Designing a nanobody against a U-box domain-containing protein

The target is a U-box domain-containing protein from Emiliania huxleyi.

Target sequence: MAVQAEERRAAEAQGPSAAAEAPAAREEEPPADFICPITTELMIDPVMAADGHAYERTAMERWLATKSTSPMTGEALEHTFLSTIHVLRRQIREWQQARA

Starting nanobody, numbered sequentially along the chain: QVQLVESGGGLVQPGGSLRLSCAASGFNPRTFRIFSMGWFRQAPGQGLEAVAAIIVDDDFTYYADSVKGRFTISRDNSKNTLYLQMNSLRAEDTAVYYCAALFVDRSDPSKRSLYWGQGTLVTVSS

Predicted structure:
């Protein structure tokens, strides 16, 4: 509904929303880019699949045991090789360390 | 606006069962897709622990080792409702349980947002 743009503006600034009012229990939650789309939790061993997206290695290996498609797009993968994303792994570990 | 509402928490004796529900609403399904949903928990004095997750369109499930065989994640494919059946409950399962949903923009899958519910308390006490 394009005409409801006013509801999407800063009208939410006064009241809490679930996304804006994340409880203190989420103080350790990382940026969305550190979260595995499959498990919804922080990646420990982030790998890049042929679709260009990052996943937790064990979760993606389990996916690939029975499938050859991208979890994110549903399209066939050109290959099933998984490459460690060393810079992302470091960023995640540094984020965790700053929280500890 | 996106809203996740948990229910089904309560007090239960060890060995008992509970079923948690989480209803997702307040989004335009033509613009956004729920890619996955999951349950997290936080016990007093501990960090968040992922409990179980499911990929919405594929029923691919993932469980923490601590709950495998006791908990079952599922969803109602017609209602954007996530369930967690918790059996053989133990004192260490006592926690606030949160529902989470990962949304992706249909036009740009690299745009994704994680939304959380308010939580529902589960107490397992003898």
């Amino acid at each position: 509904m394009a005409v409801q743009a006013e509801e999407r503006r800063a009208a939410e600034a006064q009241g809490p929303s679930a996304a804006a009012e994340a409880p203190a229990a989420r103080e350790e939650e990382p940026p969305a880019d550190f979260i595995c789309p499959i498990t919804t939790e922080l990646m420990i061993d982030p790998v890049m699949a042929a679709d260009g997206h990052a996943y937790e290695r064990t979760a993606m290996e389990r996916w690939l045991a029975t499938k050859s498609t991208s979890p994110m797009t549903g399209e066939a993968l050109e290959h099933t090789f998984l490459s460690t994303i060393h810079v992302l792994r470091r960023q995640i570990r540094e984020w965790q360390q700053a929280r500890a | 606006q996106v809203q996740l509402v948990e229910s089904g928490g309560g007090l239960v004796q060890p060995g008992g069962s509970l079923r948690l529900s989480c209803a997702a609403s307040g989004f335009n399904p033509r613009t956004f897709r729920i890619f996955s949903m999951g349950w997290f928990r936080q016990a007093p004095g501990q960090g968040l622990e992922a409990v179980a997750a499911i990929i919405v369109d594929d029923d691919f499930t993932y469980y923490a080792d601590s709950v495998k065989g006791r908990f079952t994640i599922s969803r109602d494919n017609s209602k954007n409702t996530l369930y967690l059946q918790m059996n053989s409950l133990r004192a260490e399962d006592t926690a606030v349980y949160y529902c989470a949903a990962l949304f992706v923009d249909r036009s740009d899958p690299s745009k994704r947002s994680l939304y959380w519910g308010q939580g529902t308390l589960v107490t397992v006490s003898s």

All structures and binding outcomes here are computed, and none is measured.

1. The variant with isoleucine in place of Arg33, in the binder's CDR1, is predicted to bind no differently from the starting design, our baseline. Neither can be placed reliably on the target, so there are no contacts to compare.

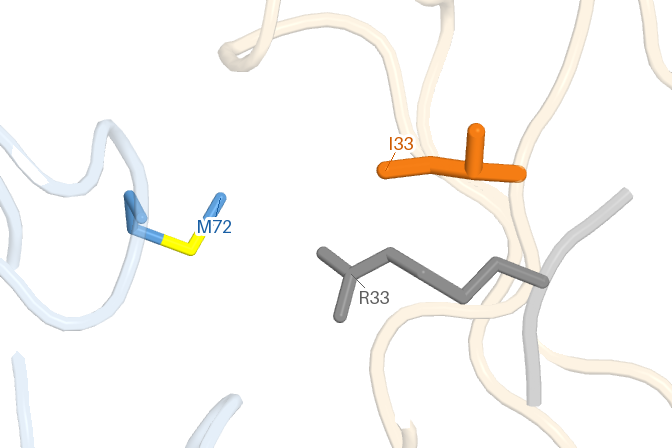
Isoleucine in place of Arg33, with target Met72; in close-ups the old side chain is gray, the new one orange and target residues blue. Throughout, dashed lines are the polar contacts of just the one model drawn; the text goes by what most predictions agree on, which may be fewer bonds.

2. Relative to the baseline, aspartate in place of Ser36 in CDR1 makes the predicted interaction weaker. A small neutral side chain becomes charged, but without a dependable model of either complex the cause stays open. Ser36 is kept.

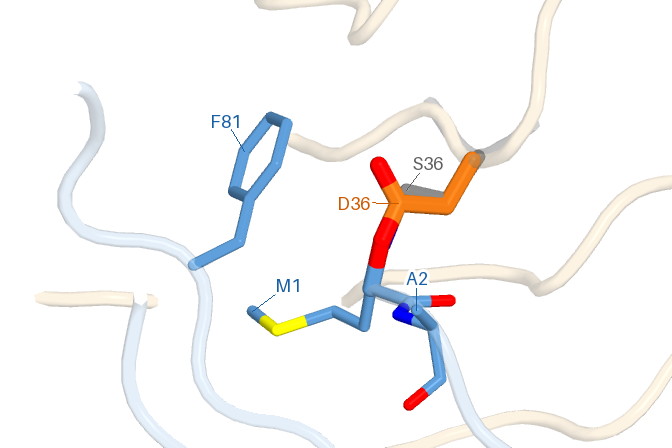
Aspartate in place of Ser36, with the old binder laid onto the new pose and target Met1, Ala2 and Phe81 drawn.

3. Tyrosine is tried in place of Phe35 in CDR1, and modelled binding drops. The replacement only adds a hydroxyl to the ring, and both binding positions are too uncertain to show why that matters.

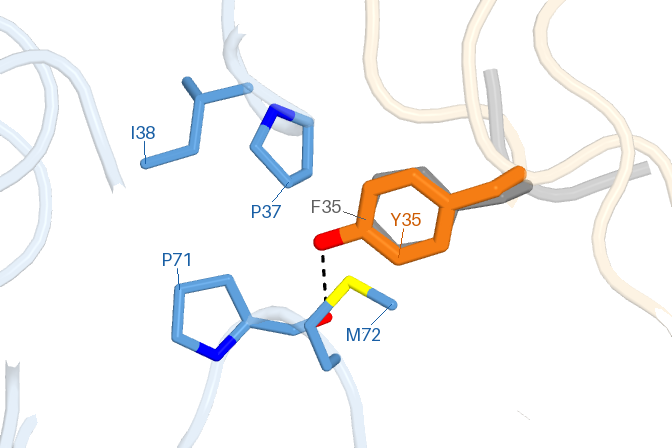
Tyrosine in place of Phe35, with target Pro37, Ile38, Pro71 and Met72.

4. For isoleucine in place of Tyr115 in CDR3, predicted binding is steady. Trading the ring for a branched aliphatic side chain still leaves the binder without a well-defined site.

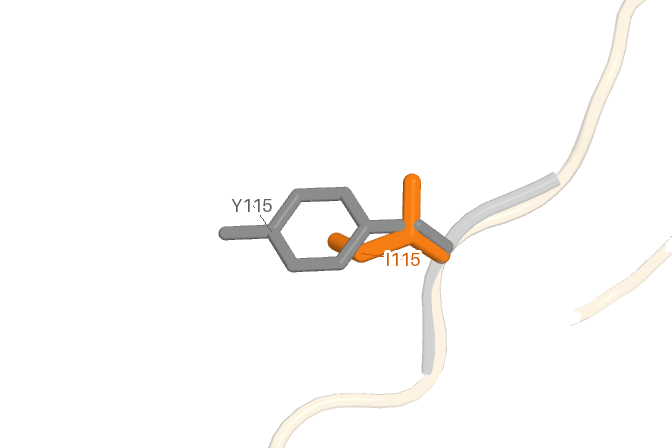
Isoleucine in place of Tyr115, with the old binder laid onto the new pose and no target residue near enough to draw.

5. With tyrosine in place of Arg33 in CDR1 and histidine in place of Arg112 in CDR3, binding is expected to be weaker than for the baseline. Two positive charges go at once and neither complex is reliably modelled, so the loss cannot be assigned to either replacement.

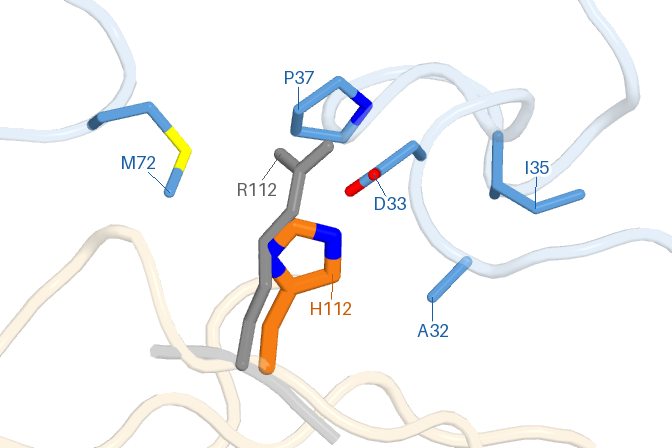
Histidine in place of Arg112, with target Ala32, Asp33, Ile35, Pro37 and Met72.

6. The variant with tyrosine in place of Phe60 in CDR2 is about equal to the baseline in computed binding. Its placement is uncertain with or without the hydroxyl, and the starting design remains the baseline.

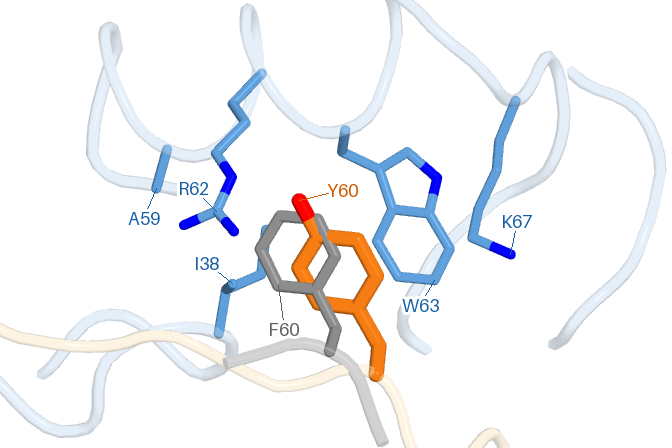
Tyrosine in place of Phe60, with target Ile38, Ala59, Arg62, Trp63 and Lys67.

7. Together, glutamate in place of Phe35 in CDR1 and valine in place of Leu102 in CDR3 make the predicted interaction weaker. Both reduce hydrophobic surface, but there are no trustworthy contacts to tie either to the result. Neither is kept.

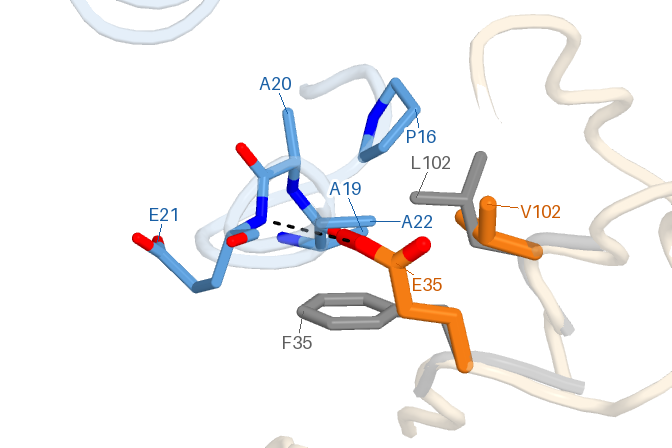
Glutamate in place of Phe35 and valine in place of Leu102, with the old binder laid onto the new pose near target Pro16 and Ala19 to Ala22.

8. Valine is tried in place of Phe35 in CDR1, and modelled binding rises sharply. The binder now takes up a well-defined position, with Val35 against target Met72. A reasonable inference is that a compact hydrophobic side chain fits here, whereas the rings of phenylalanine and tyrosine are too bulky to let the surfaces meet. This variant becomes the baseline.

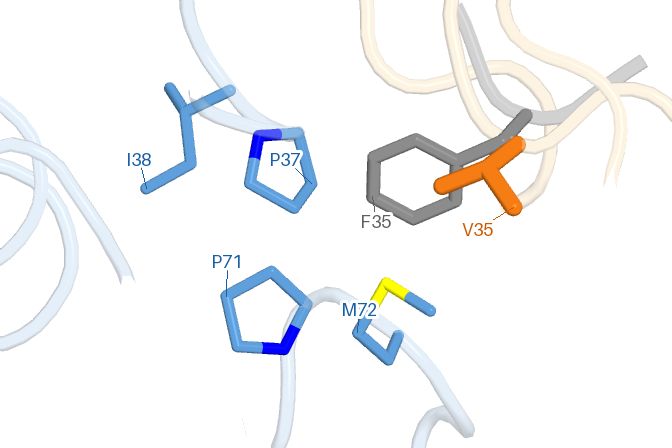
Valine in place of Phe35, with target Pro37, Ile38, Pro71 and Met72.

9. For glycine in place of Ser113 in CDR3, predicted binding is steady. Either residue only grazes target Ala32. The binder shifts and its Arg112 loses a hydrogen bond to the backbone of target Ile35, which suggests that neither this bond nor the serine side chain is essential. The baseline stands.

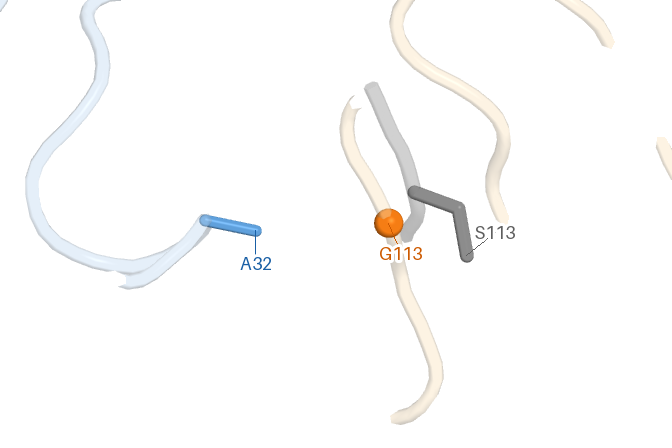
Glycine in place of Ser113, with target Ala32.

10. With leucine in place of Ser36 in CDR1, predicted binding is far weaker than for the baseline. Serine hydrogen-bonds to the backbone of target Pro37, while the leucine variant has no reliable placement. Leucine's side chain cannot make that bond and probably crowds the target backbone. The earlier loss with aspartate also fits a need for a small, neutral hydrogen-bond donor.

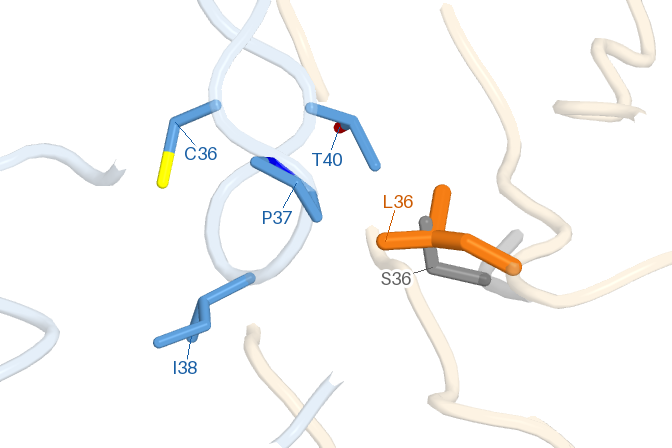
Leucine in place of Ser36, with target Cys36, Pro37, Ile38 and Thr40.

11. The variant with tyrosine in place of Ser113 in CDR3 is predicted to bind about as well as the baseline. Where serine brushes target Ala32, tyrosine rests against target Pro16, as the binder's Tyr115 now does too. That proline lies in an alanine-rich stretch that may be flexible, so contact with it may be worth little. Ser113 stays.

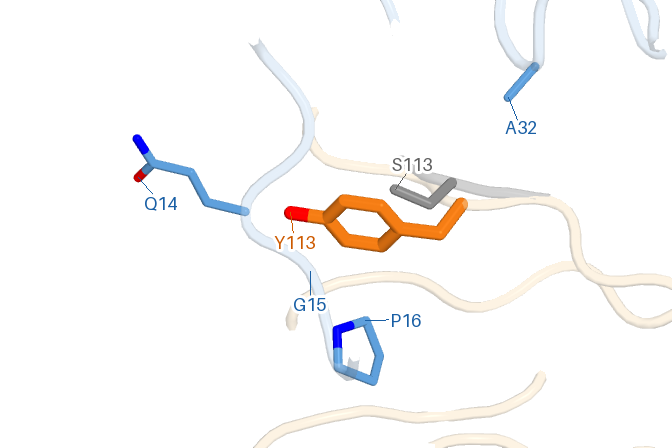
Tyrosine in place of Ser113, with target Gln14, Gly15, Pro16 and Ala32.

12. Relative to the baseline, which now carries Val35, tyrosine in place of Phe60 in CDR2 makes the predicted interaction neither stronger nor weaker. Phenylalanine nestles among target Ile38, Arg62, Trp63 and Lys67. With tyrosine the binder shifts, and packing against Arg62 gives way to a hydrogen bond while the ring's other contacts persist. The shared aromatic ring seems to be what counts, and Phe60 is retained.

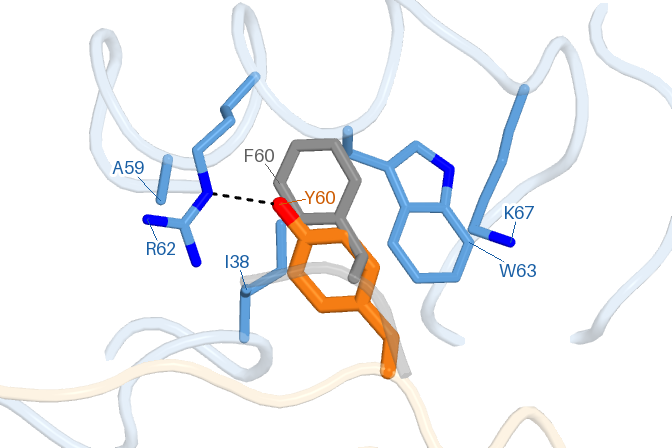
Tyrosine in place of Phe60, with target Ile38, Ala59, Arg62, Trp63 and Lys67.

13. Glutamate in place of Phe60 in CDR2 is tried with serine in place of Arg112 in CDR3, and modelled binding drops steeply. In the baseline, Phe60 lies against target Ile38, Arg62, Trp63 and Lys67, while Arg112 touches target Ala32, forms a salt bridge with Asp33 and hydrogen-bonds to the Ile35 backbone. The variant no longer settles on a clear site. Losing the ring is a plausible cause, but the two replacements are not tested separately.

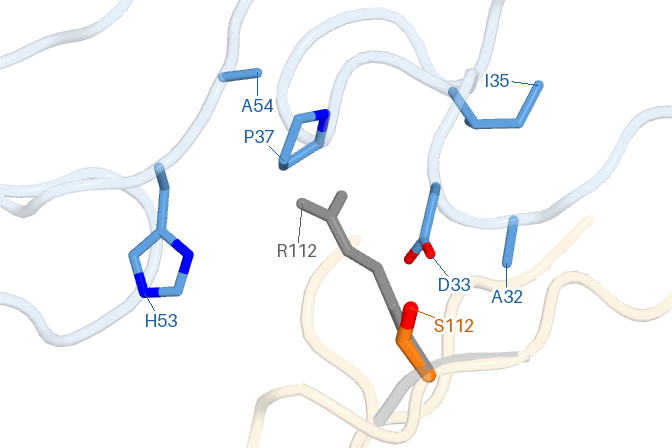
Serine in place of Arg112, with the variant laid onto the earlier pose near target Ala32, Asp33, Ile35 and Pro37.

14. For leucine in place of Pro109 together with lysine in place of Arg112, both in CDR3, predicted binding is higher. Proline skims target His53 and Met72, and leucine adds only a light touch on Thr73. Lysine stays against target Ala32 but gives up the salt bridge with Asp33 and the bond to the Ile35 backbone. These contacts do not explain the gain, though the binder shifts and may sit more comfortably. Neither replacement can be credited alone, and both enter the baseline.

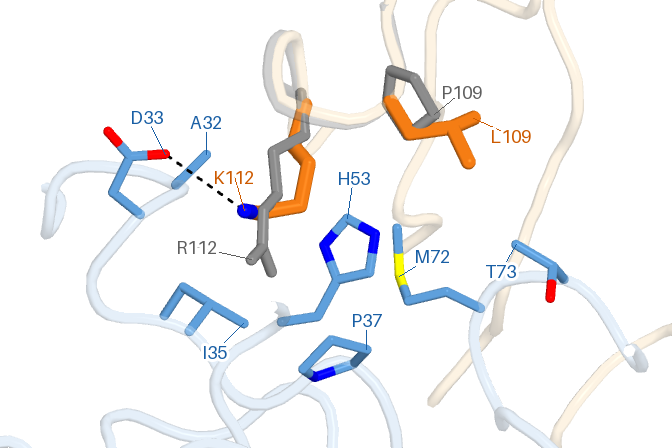
Leucine in place of Pro109 and lysine in place of Arg112, with target Ala32, Asp33, Ile35, His53, Met72 and Thr73.

15. The variant with alanine in place of Val35 in CDR1 is predicted to be a much weaker binder than the baseline. Valine presses against target Met72, whereas alanine holds no consistent contact and the binder shifts. Taken with the aromatic residues at this position, this suggests a narrow size window: rings are too large, and a lone methyl group falls short. Val35 stays.

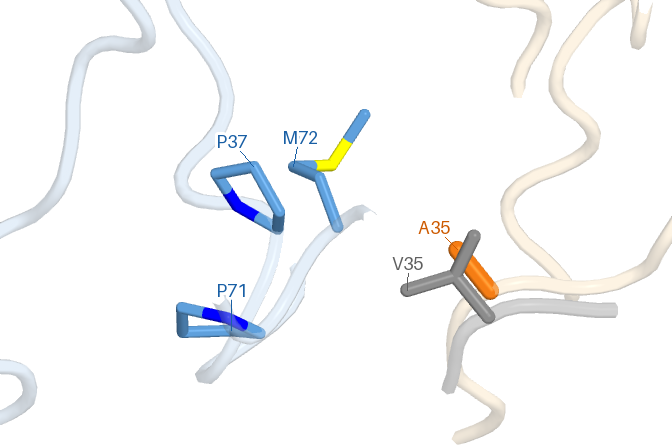
Alanine in place of Val35, with target Pro37, Pro71 and Met72.

16. Relative to the baseline, tyrosine in place of Leu114 in CDR3 makes the predicted interaction stronger. Leucine meets only target Ile35. Tyrosine also reaches Pro30, Ala32 and Thr40 and hydrogen-bonds to the Thr40 backbone, so it probably suits this patch by covering nonpolar surface while satisfying a backbone group. The binder moves as well: its Ile55 gains packing with target Pro71, its Leu102 with Ile35 and its Trp116 with Glu28. In exchange, its Tyr98 leaves target Pro23, its Lys112 leaves Ala32, and its Trp116 loses a hydrogen bond to Glu29. Tyr114 joins the baseline.

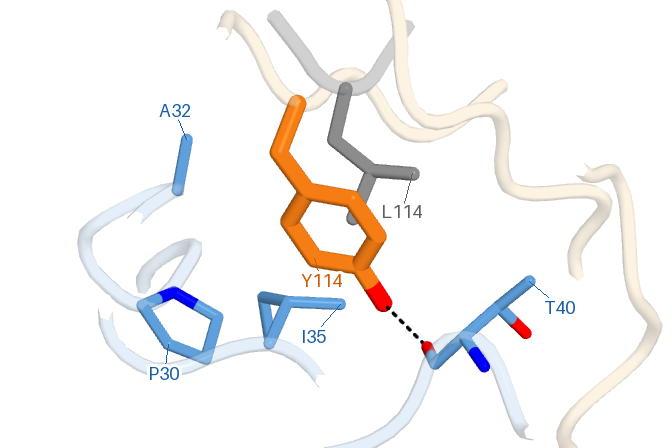
Tyrosine in place of Leu114, with target Pro30, Ala32, Ile35 and Thr40.

17. Histidine in place of Ser36 in CDR1 is tried with aspartate in place of Thr61 in CDR2, and modelled binding falls a long way. In the baseline, Ser36 hydrogen-bonds to the backbone of target Pro37, and the backbone of Thr61 to target Arg62. The variant cannot be placed with any certainty. Crowding at position 36 would agree with the leucine result, although Asp61 may contribute. Neither is kept.

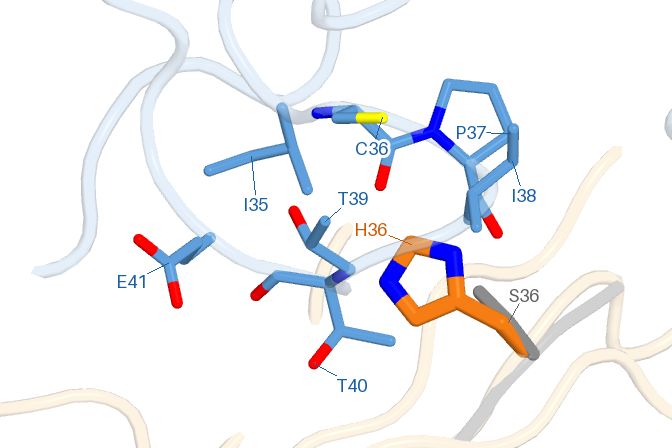
Histidine in place of Ser36, with the variant laid onto the earlier pose near target Ile35 to Glu41.

18. For tryptophan in place of Leu109 in CDR3, predicted binding is much lower. Leucine lightly touches target His53, Met72 and Thr73. Tryptophan sits firmly against Thr73 alone, and the binder's Ile55 loses its packing with target Pro71. The large ring may gain its own contact at the expense of the neighbouring fit. Leu109 stays.

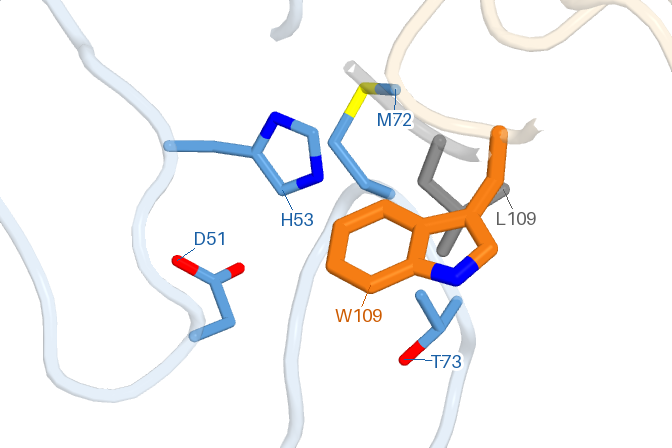
Tryptophan in place of Leu109, with target Asp51, His53, Met72 and Thr73.

The best design overall is variant 16, with valine in place of Phe35, leucine in place of Pro109, lysine in place of Arg112 and tyrosine in place of Leu114. Its interface is modelled with confidence, and its predicted binding is far stronger than that of the starting design.

Final sequence: QVQLVESGGGLVQPGGSLRLSCAASGFNPRTFRIVSMGWFRQAPGQGLEAVAAIIVDDDFTYYADSVKGRFTISRDNSKNTLYLQMNSLRAEDTAVYYCAALFVDRSDLSKKSYYWGQGTLVTVSS

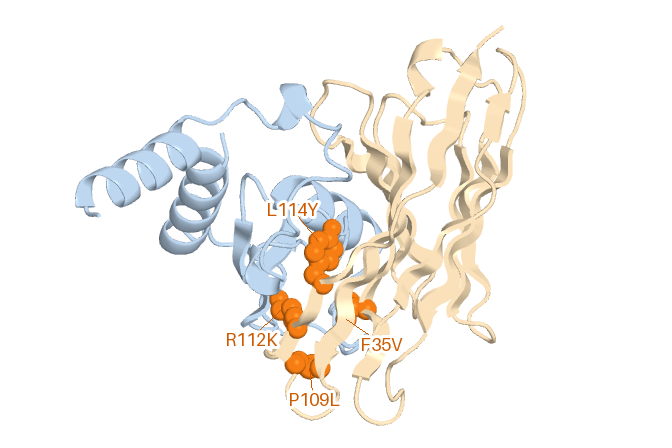
The whole final complex, with the target pale blue, the binder pale orange and the side chains that differ from the start as orange spheres.

Against this target, the predictions favor close, largely nonpolar packing on the target's loops from Ile35 to Thr40 and at Pro71 and Met72, supported by hydrogen bonds to its backbone. In the binder, that means a compact hydrophobic valine at 35 against target Met72, and a small serine at 36 to bond to the backbone of target Pro37. They also favor phenylalanine or tyrosine at 60, beside target Ile38, Arg62, Trp63 and Lys67, and tyrosine at 114, spanning target Pro30, Ala32, Ile35 and Thr40. Leu109 and Lys112 are favored as a pair, though they make little direct contact.

Other binder residues help carry the modelled interface but are never varied, so their preferences are unknown. Among them, Ile55 lies against target Ile38, Trp63 and Pro71, Asp58 forms a salt bridge with target Lys67, Leu102 meets target Ile35 and Pro37, and the framework's Trp116 runs along target Arg26 to Pro30.

The predictions argue against rings or alanine at binder position 35, larger or charged side chains at 36, tryptophan at 109, and glutamate at 60 combined with serine at 112. They give no reward for reaching from position 113 to target Pro16, so a new contact is best judged by how the whole interface fits around it.